The binder in these problems covers one continuous face of its target, an HTH gntR-type domain-containing protein from Dactylosporangium. That face has three parts. Two strand segments, Ser78 to Ile81 and Leu120 to Pro123, lie near Tyr127. A loop region runs from Arg114 to Pro119, with Pro83 also in reach. A short helical patch holds Ala100 and His101. Much of this surface is greasy or aromatic, but the strands also expose backbone groups that can hydrogen-bond.

The binder is a 64-residue helical minibinder. Every structure and every binding outcome below comes from a structure prediction model's scoring of the interface; nothing was measured.

Target sequence: MLTMAPAKYQDVADELRRRIVTRAFPPGSSLPSEHDIAAAFNCKRDTVRAAIAELVREGLLCTARGRTACVRAPLEKSVVILPAGAEVNARPASRPEADAHGWSPGLPVFEISRPGFPPLVYPAEAYTLTTATD

Starting binder, the first template: MSFEEKLKNMSKEEKIELLKELIETSKEYFKENRKANGKSPDEYLPPSKYYLKQLEEAYEETLQ

Predicted complex (target, then binder):
Amino acid sequence: MLTMAPAKYQDVADELRRRIVTRAFPPGSSLPSEHDIAAAFNCKRDTVRAAIAELVREGLLCTARGRTACVRAPLEKSVVILPAGAEVNARPASRPEADAHGWSPGLPVFEISRPGFPPLVYPAEAYTLTTATD
Amino acid sequence: MSFEEKLKNMSKEEKIELLKELIETSKEYFKENRKANGKSPDEYLPPSKYYLKQLEEAYEETLQ
Repeated sequence: MLTMAPAKYQDVADELRRRIVTRAFPPGSSLPSEHDIAAAFNCKRDTVRAAIAELVREGLLCTARGRTACVRAPLEKSVVILPAGAEVNARPASRPEADAHGWSPGLPVFEISRPGFPPLVYPAEAYTLTTATD
Repeated sequence: MSFEEKLKNMSKEEKIELLKELIETSKEYFKENRKANGKSPDEYLPPSKYYLKQLEEAYEETLQ
């Protein structure tokens, strides 16, 4: 049996990242437990937590209500038909917007503007803008 | 001219008519979006629902 030197958190993060990118860990799947990862890499659980935290910051993993980390799955987006003559600006949500909608602070949004109308605002992560088909 | 600036320059009666028109126009537009997403006629996308709520509140406030 081959033994490996103890892994640093960057080494653990790099290998988990590779498995996510290559789809060895598919989108939406749960990672192995911290205990199992620590055993596989011959490292401390705190090292695994640091690696997972790094991948969460990178947007590759998400935590689910205090459960095992999951590989971020692409969300199916709802469609918004872009009105004729509208101008679209991508921007972070303002604090009042985020509070009113229960959005994360600074969430990227599409602001859709037309003369004479208040702007429409849709989160970029949940909506696809398209043109009318007819 | 911004929407807020447009409202400043309008009489109460003009605001009432504009807000009525905006609400109806917006409902018709959101119908297209509901259809595109396979939603029932009564199931607005959440940001669209909020947008209509804001217009309707402004309308009610202007009536007072």

### Mutant 1: positions 37 and 47

Q: Two substitutions are made together in the binder: asparagine 37 to tyrosine and proline 47 to methionine. In the template, Asn37 on helix 2 lies against target Ser78 and Val79 and hydrogen-bonds to the backbone of Val79. Pro47, on helix 3, touches target Tyr122 and Tyr127. Is the mutant predicted to bind better or worse than the template?

A: Worse, by a wide margin. The model no longer places the binder with confidence, so no new contacts can be read. Tyrosine may be too bulky for asparagine's place, but the pair cannot be separated here. The template stays.

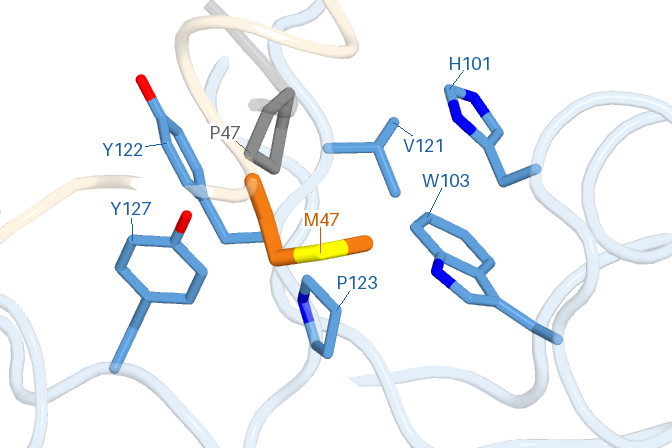
Close-up of proline 47 to methionine, with the old side chain gray, the new one orange and target residues, including Tyr122 and Tyr127, blue. In every panel, a dashed line is a polar contact in that particular model; the text follows the consensus of the predictions, so the two can differ.

### Mutant 2: position 33

Q: Asparagine 33, on helix 2, touches target Val80 and hydrogen-bonds to the backbone of Ile81. It is changed to isoleucine. Relative to the template, is the mutant a tighter or a looser predicted binder?

A: Neither; predicted affinity is about the same. Ile33 keeps Val80 but loses the hydrogen bond, and the binder's Ala36 loses its contact with Ile81. Isoleucine's greasy surface may compensate beside Val80, though the contacts alone do not show it. The template is unchanged.

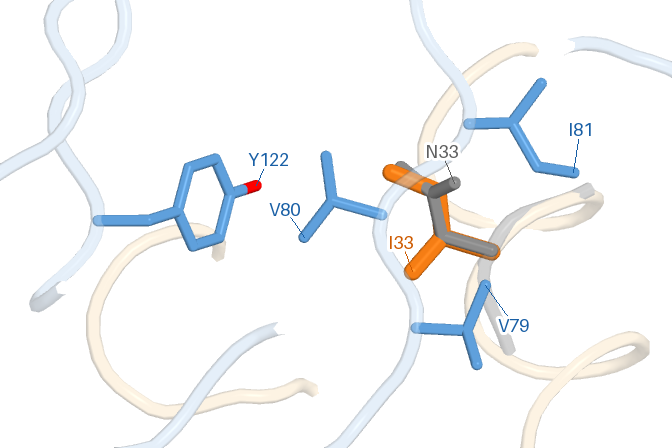
Close-up of asparagine 33 to isoleucine beside target Val80 and Ile81.

### Mutant 3: position 37

Q: Asparagine 37 returns, now alone, as a substitution to lysine. The template residue touches target Ser78 and Val79 and bonds to the backbone of Val79. Is the mutant predicted to be the better binder?

A: No, it is predicted to be far worse. The binding pose is lost. Lysine is longer than asparagine and charged, which probably suits this spot poorly. The template stays.

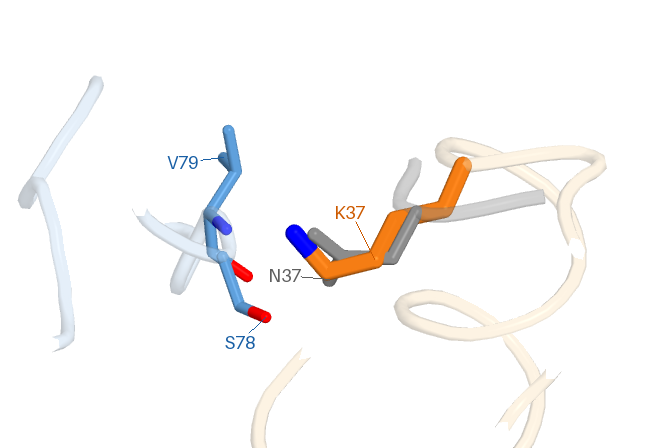
Close-up of asparagine 37 to lysine, laid onto the earlier design's pose, with target Ser78 and Val79.

### Mutant 4: position 50

Q: Tyrosine 50, on helix 3, lies against target Ala100 and His101. What is the expected affinity change when it becomes asparagine?

A: A large decrease. The model gives no reliable placement for this mutant. Asparagine is smaller and polar, so it likely offers too little nonpolar surface to the helical patch. The template stays.

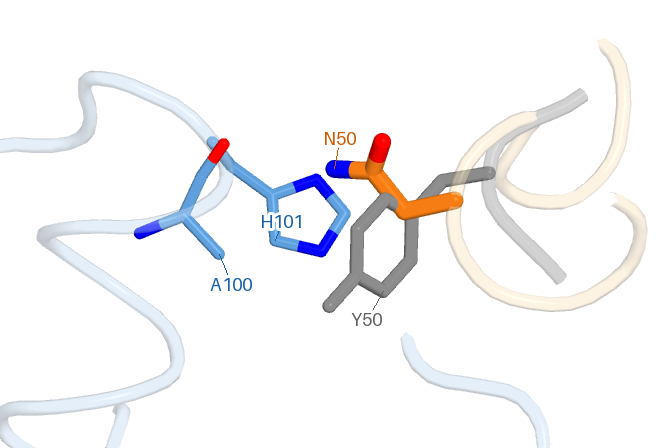
Close-up of tyrosine 50 to asparagine, laid onto the earlier design's pose, with target Ala100 and His101.

### Mutant 5: position 50 again

Q: The same tyrosine 50, with the same two target neighbors, is now changed to isoleucine. Describe the change in predicted affinity.

A: Predicted affinity holds roughly steady. Ile50 keeps His101 and loses Ala100, while the binder's Phe3 gains Gly116 and its Pro47 gains Trp103. Set beside asparagine, this suggests that nonpolar bulk matters more here than an aromatic ring. The template is not replaced.

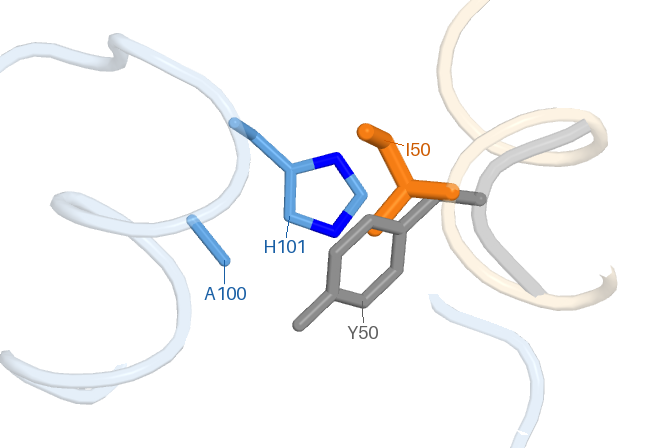
Close-up of tyrosine 50 to isoleucine, with target Ala100 and His101.

### Mutant 6: positions 29 and 48

Q: Tyrosine 29 and serine 48 both become tryptophan. Tyr29, on helix 2, touches target Ile81, Pro83 and Leu120 and bonds to the backbone of Ile81. Ser48, on helix 3, hydrogen-bonds to target Tyr122. Is the double mutant predicted to bind better or worse than the template?

A: Much worse. No dependable pose remains. Two large side chains may simply be too big for these places, but the result does not say which one does the harm. The template stays.

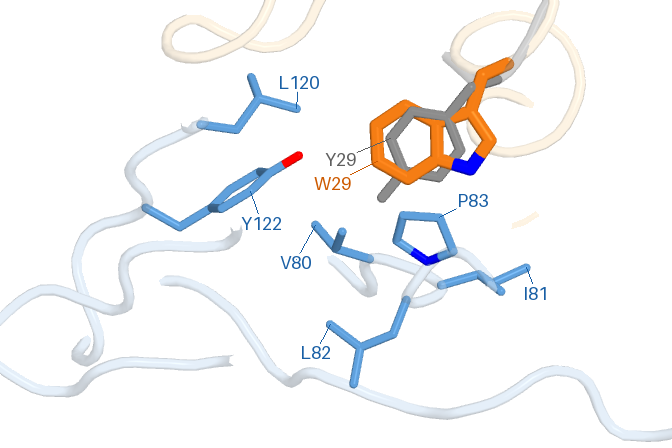
Close-up of tyrosine 29 to tryptophan, with target Ile81, Pro83 and Leu120 among the residues drawn.

### Mutant 7: positions 3 and 29

Q: Phenylalanine 3 to tyrosine is combined with tyrosine 29 to arginine. Phe3, on helix 1, touches target Phe117 and Pro118; Tyr29 has the contacts just described. Is this a tighter or a looser predicted binder than the template?

A: Looser, by a large margin, with the pose lost. Arg29 would bring positive charge near target Arg114, a plausible source of repulsion, though the share of each substitution is unknown. The template stays.

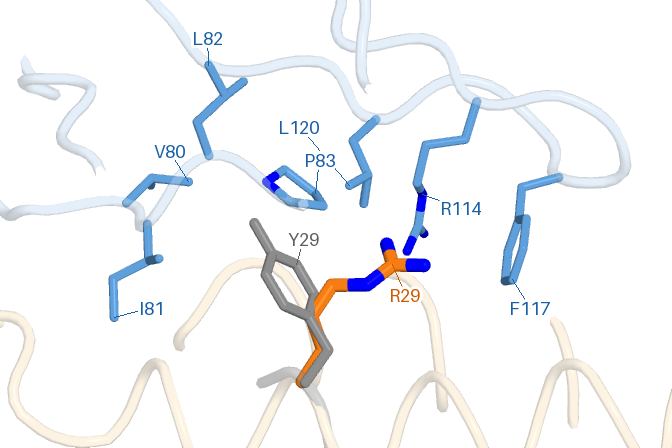
Close-up of tyrosine 29 to arginine, laid onto the earlier design's pose, with target Ile81, Pro83 and Arg114 among the residues drawn.

### Mutant 8: position 37 once more

Q: Asparagine 37, with its hydrogen bond to the backbone of target Val79, becomes isoleucine. Is the mutant predicted to be the better binder?

A: No, it is predicted to be far worse, again without a trustworthy pose. Isoleucine's side chain cannot hydrogen-bond, so that link to the strand is likely missed. The template stays.

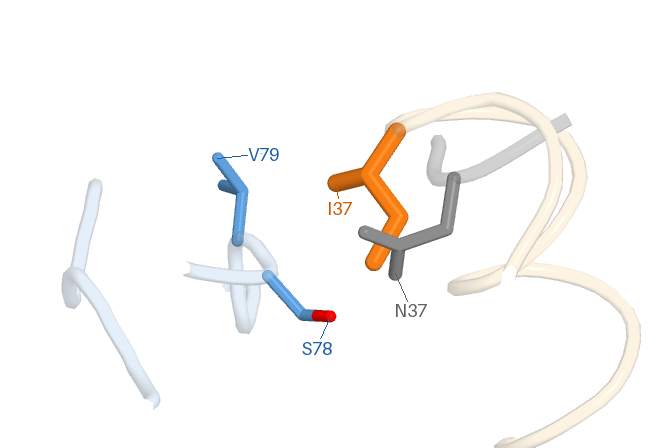
Close-up of asparagine 37 to isoleucine, with target Ser78 and Val79.

### Mutant 9: position 3

Q: Phenylalanine 3 touches target Phe117 and Pro118. What is the expected affinity change when it alone becomes valine?

A: A large decrease, and the model cannot settle on a pose. Valine is much smaller and has no ring, so it probably covers this loop less well. The template stays.

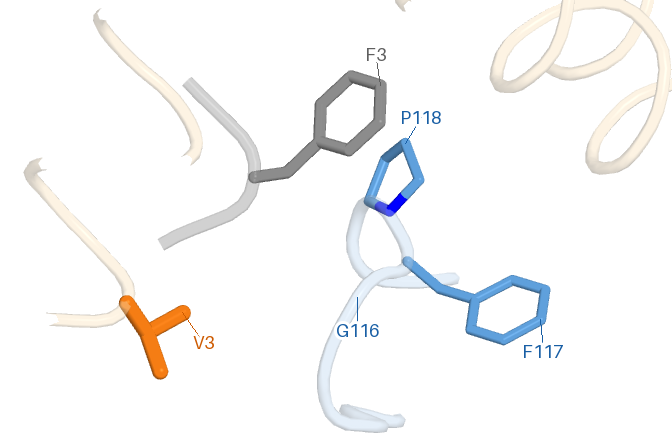
Close-up of phenylalanine 3 to valine, laid onto the earlier design's pose, with target Gly116, Phe117 and Pro118.

### Mutant 10: position 30

Q: Phenylalanine 30, on helix 2, touches target Leu120. Describe the change in predicted affinity when it becomes isoleucine.

A: Predicted affinity falls sharply, and the pose goes with it. Isoleucine is also greasy, so the loss may reflect the missing ring or its size. One contact with Leu120 does not fully explain so large a drop. The template stays.

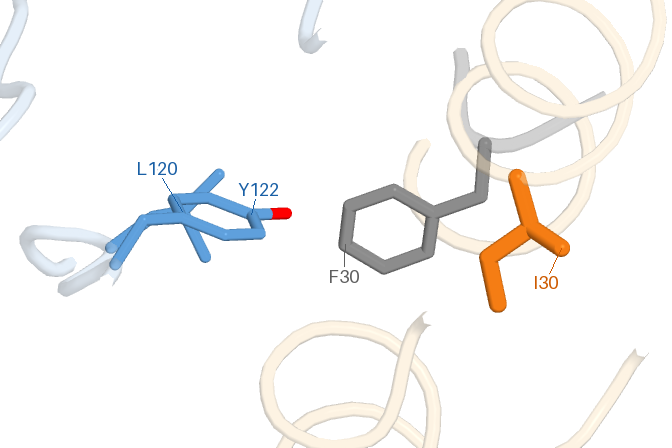
Close-up of phenylalanine 30 to isoleucine, with target Leu120 and Tyr122.

### Mutant 11: positions 37 and 51

Q: Asparagine 37 to serine is paired with tyrosine 51 to tryptophan. Asn37 has its usual contacts with Ser78 and Val79. Tyr51, on helix 3, touches target Pro118, Pro119 and Leu120 and bonds to the backbone of Pro118. Is the mutant predicted to bind better or worse than the template?

A: Far worse, with no usable pose. Serine is shorter than asparagine and may not reach as far, but either substitution could be responsible. The template stays.

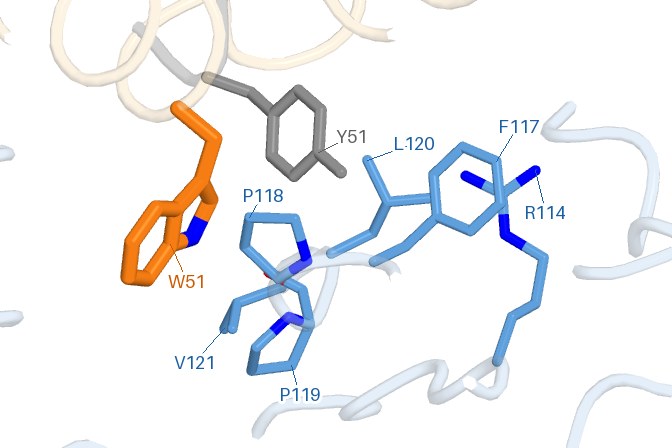
Close-up of tyrosine 51 to tryptophan, laid onto the earlier design's pose, with target Pro118, Pro119 and Leu120 among the residues drawn.

### Mutant 12: positions 22 and 55

Q: Leucine 22 becomes alanine and leucine 55 becomes tyrosine. Leu22, on helix 2, touches target Phe117; Leu55, on helix 3, touches target Pro118. Is the mutant a tighter or a looser predicted binder than the template?

A: Much looser, and the complex is not placed reliably. Alanine leaves little side chain to meet Phe117, a likely weakness, but the effect of Tyr55 cannot be separated from it. The template stays.

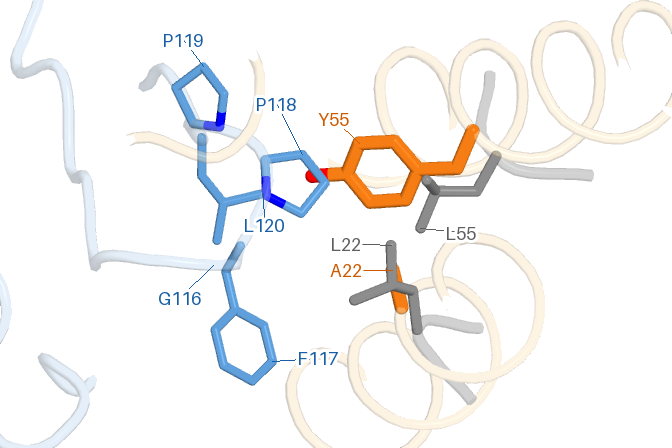
Close-up of leucine 22 to alanine and leucine 55 to tyrosine, with target Phe117 and Pro118 among the residues drawn.

### Mutant 13: positions 29 and 45

Q: Tyrosine 29 to glutamine comes with leucine 45 to glutamate. Tyr29 touches target Ile81, Pro83 and Leu120 and bonds to the backbone of Ile81; Leu45, in a loop, touches target Tyr127. Is the mutant predicted to be the better binder?

A: No, it is predicted to be far worse, and its pose is lost. Glu45 would put a charge where a greasy side chain met an aromatic ring, which may hurt, but the two effects are entangled. The template stays.

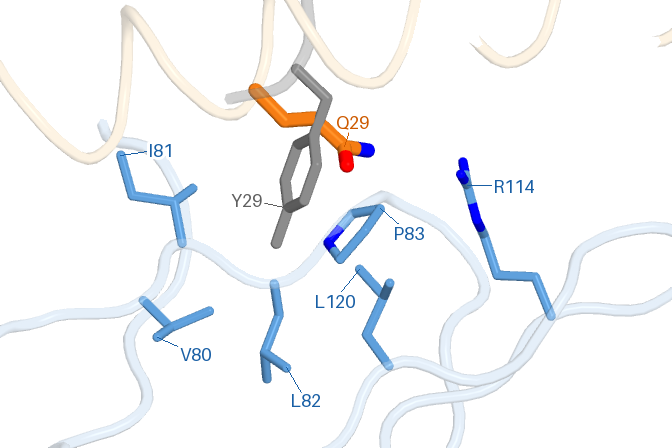
Close-up of tyrosine 29 to glutamine, with target Ile81, Pro83 and Leu120 among the residues drawn.

### Mutant 14: positions 22 and 29

Q: Leucine 22 to valine is combined with tyrosine 29 to glutamate. Leu22 touches target Phe117, and Tyr29 has the contacts given above. What is the expected affinity change?

A: An increase. Val22 keeps Phe117. Glu29 gives up Tyr29's contacts and forms a salt bridge with target Arg114, while the binder's Phe3 gains Gly116. The pairing of opposite charges is a likely contributor, though the substitutions were not tested apart. Both carry forward in a new template.

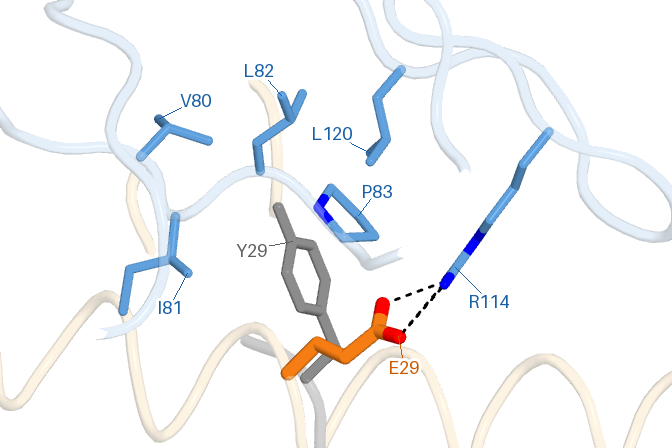
Close-up of tyrosine 29 to glutamate, with target Arg114 among the residues drawn.

### Mutant 15: positions 3 and 51

Q: In the new template, Phe3 touches target Gly116, Phe117 and Pro118, and Tyr51 keeps its contacts with Pro118, Pro119 and Leu120 and its bond to the backbone of Pro118. Describe the change in predicted affinity when phenylalanine 3 becomes valine and tyrosine 51 becomes tryptophan.

A: Predicted affinity falls steeply. Contacts are readable this time: Val3 loses Pro118, while Trp51 touches Leu120 and Val121 but loses both prolines and the hydrogen bond. Poorer cover of the proline loop is a reasonable explanation, shared between the two. The template stays.

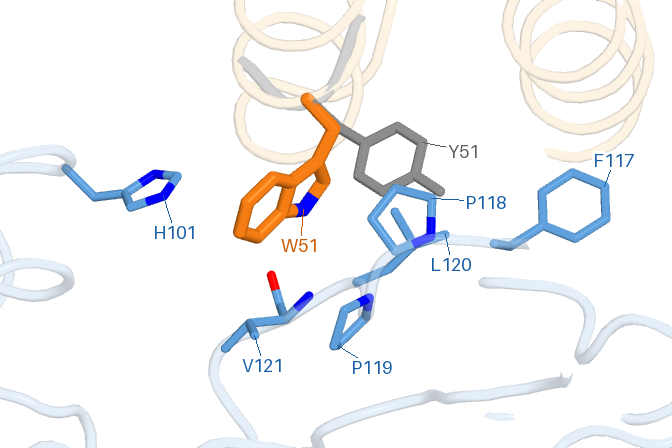
Close-up of tyrosine 51 to tryptophan, with target Pro118, Leu120 and Val121 among the residues drawn.

### Mutant 16: positions 26 and 37

Q: Serine 26 to alanine is paired with asparagine 37 to lysine. Ser26, on helix 2, only grazes target Phe117; Asn37 still touches Ser78 and Val79 and bonds to the backbone of Val79. Is the mutant predicted to bind better or worse than the template?

A: Far worse, with the pose lost. Lysine's length and charge are again the likelier problem, since it did comparable harm alone in the earlier template. The template stays.

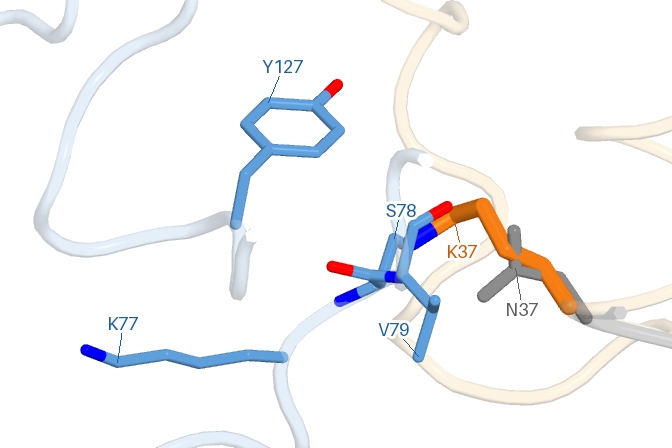
Close-up of asparagine 37 to lysine, laid onto the earlier design's pose, with target Ser78 and Val79 among the residues drawn.

### Mutant 17: position 51

Q: Tyrosine 51, with its three target neighbors and its bond to the backbone of Pro118, becomes leucine. Is this a tighter or a looser predicted binder than the template?

A: Looser, plainly but not drastically. Leu51 keeps Pro118 and Leu120 but loses Pro119 and the hydrogen bond, which a leucine side chain cannot make. That loss probably accounts for much of the drop. The template stays.

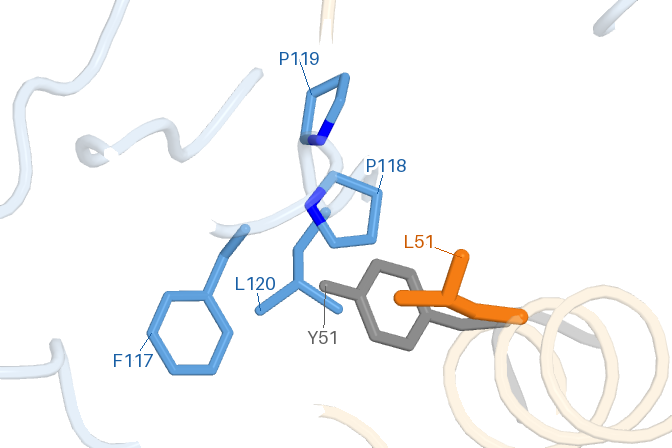
Close-up of tyrosine 51 to leucine, with target Pro118, Pro119 and Leu120 among the residues drawn.

### Mutant 18: position 48

Q: Serine 48, which hydrogen-bonds to target Tyr122, becomes aspartate. Is the mutant predicted to be the better binder?

A: Yes, it is predicted to be better. Asp48 keeps the hydrogen bond and also lies against Tyr122. Its larger polar side chain likely meets the tyrosine more fully than serine does. The substitution carries forward.

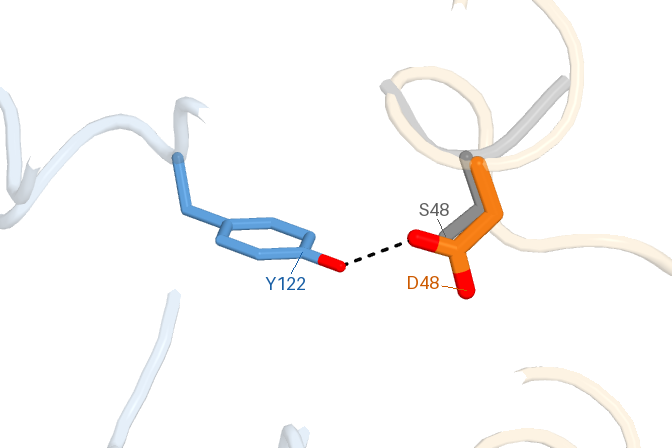
Close-up of serine 48 to aspartate, with target Tyr122.

### The best design and what the target wants

This last mutant is the best design overall. It differs from the starting binder by Val22, Glu29 and Asp48, and is predicted to bind far better.

Final binder: MSFEEKLKNMSKEEKIELLKEVIETSKEEFKENRKANGKSPDEYLPPDKYYLKQLEEAYEETLQ

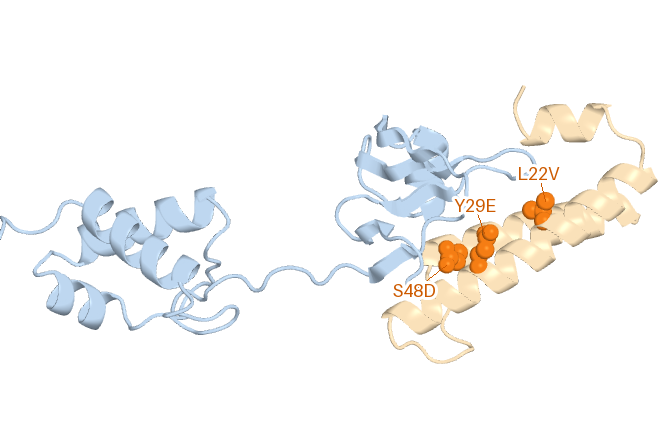
The whole final complex, with the target pale blue, the binder pale orange and the side chains that differ from the start shown as orange spheres.

The predictions favor a binder that treats each part of this face differently. Along the target strand at Ser78 and Val79, position 37 wants asparagine: tyrosine, lysine, isoleucine and serine all accompany large predicted losses, though only lysine and isoleucine were tried alone. Position 33 is more forgiving, accepting asparagine or isoleucine.

At the loop around Phe117 and Pro118, the predictions favor phenylalanine at 3 and tyrosine at 51, whose side chain joins ring contacts to a hydrogen bond. Phenylalanine is also favored at 30, against Leu120. Position 22 appears to accept valine, while alanine was seen only in a failing pair.

Near Arg114, position 29 seems to want a negative charge. Arginine, glutamine and tryptophan there all came with large losses, but always beside a second substitution, and glutamate's gain was shared too. Position 50 wants nonpolar bulk against the helical patch, and asparagine should be avoided. At 48, a compact side chain able to hydrogen-bond with Tyr122 is favored, with aspartate ahead of serine. Leucine 45, proline 47 and leucine 55 are best left alone for now, since their replacements were never tested singly.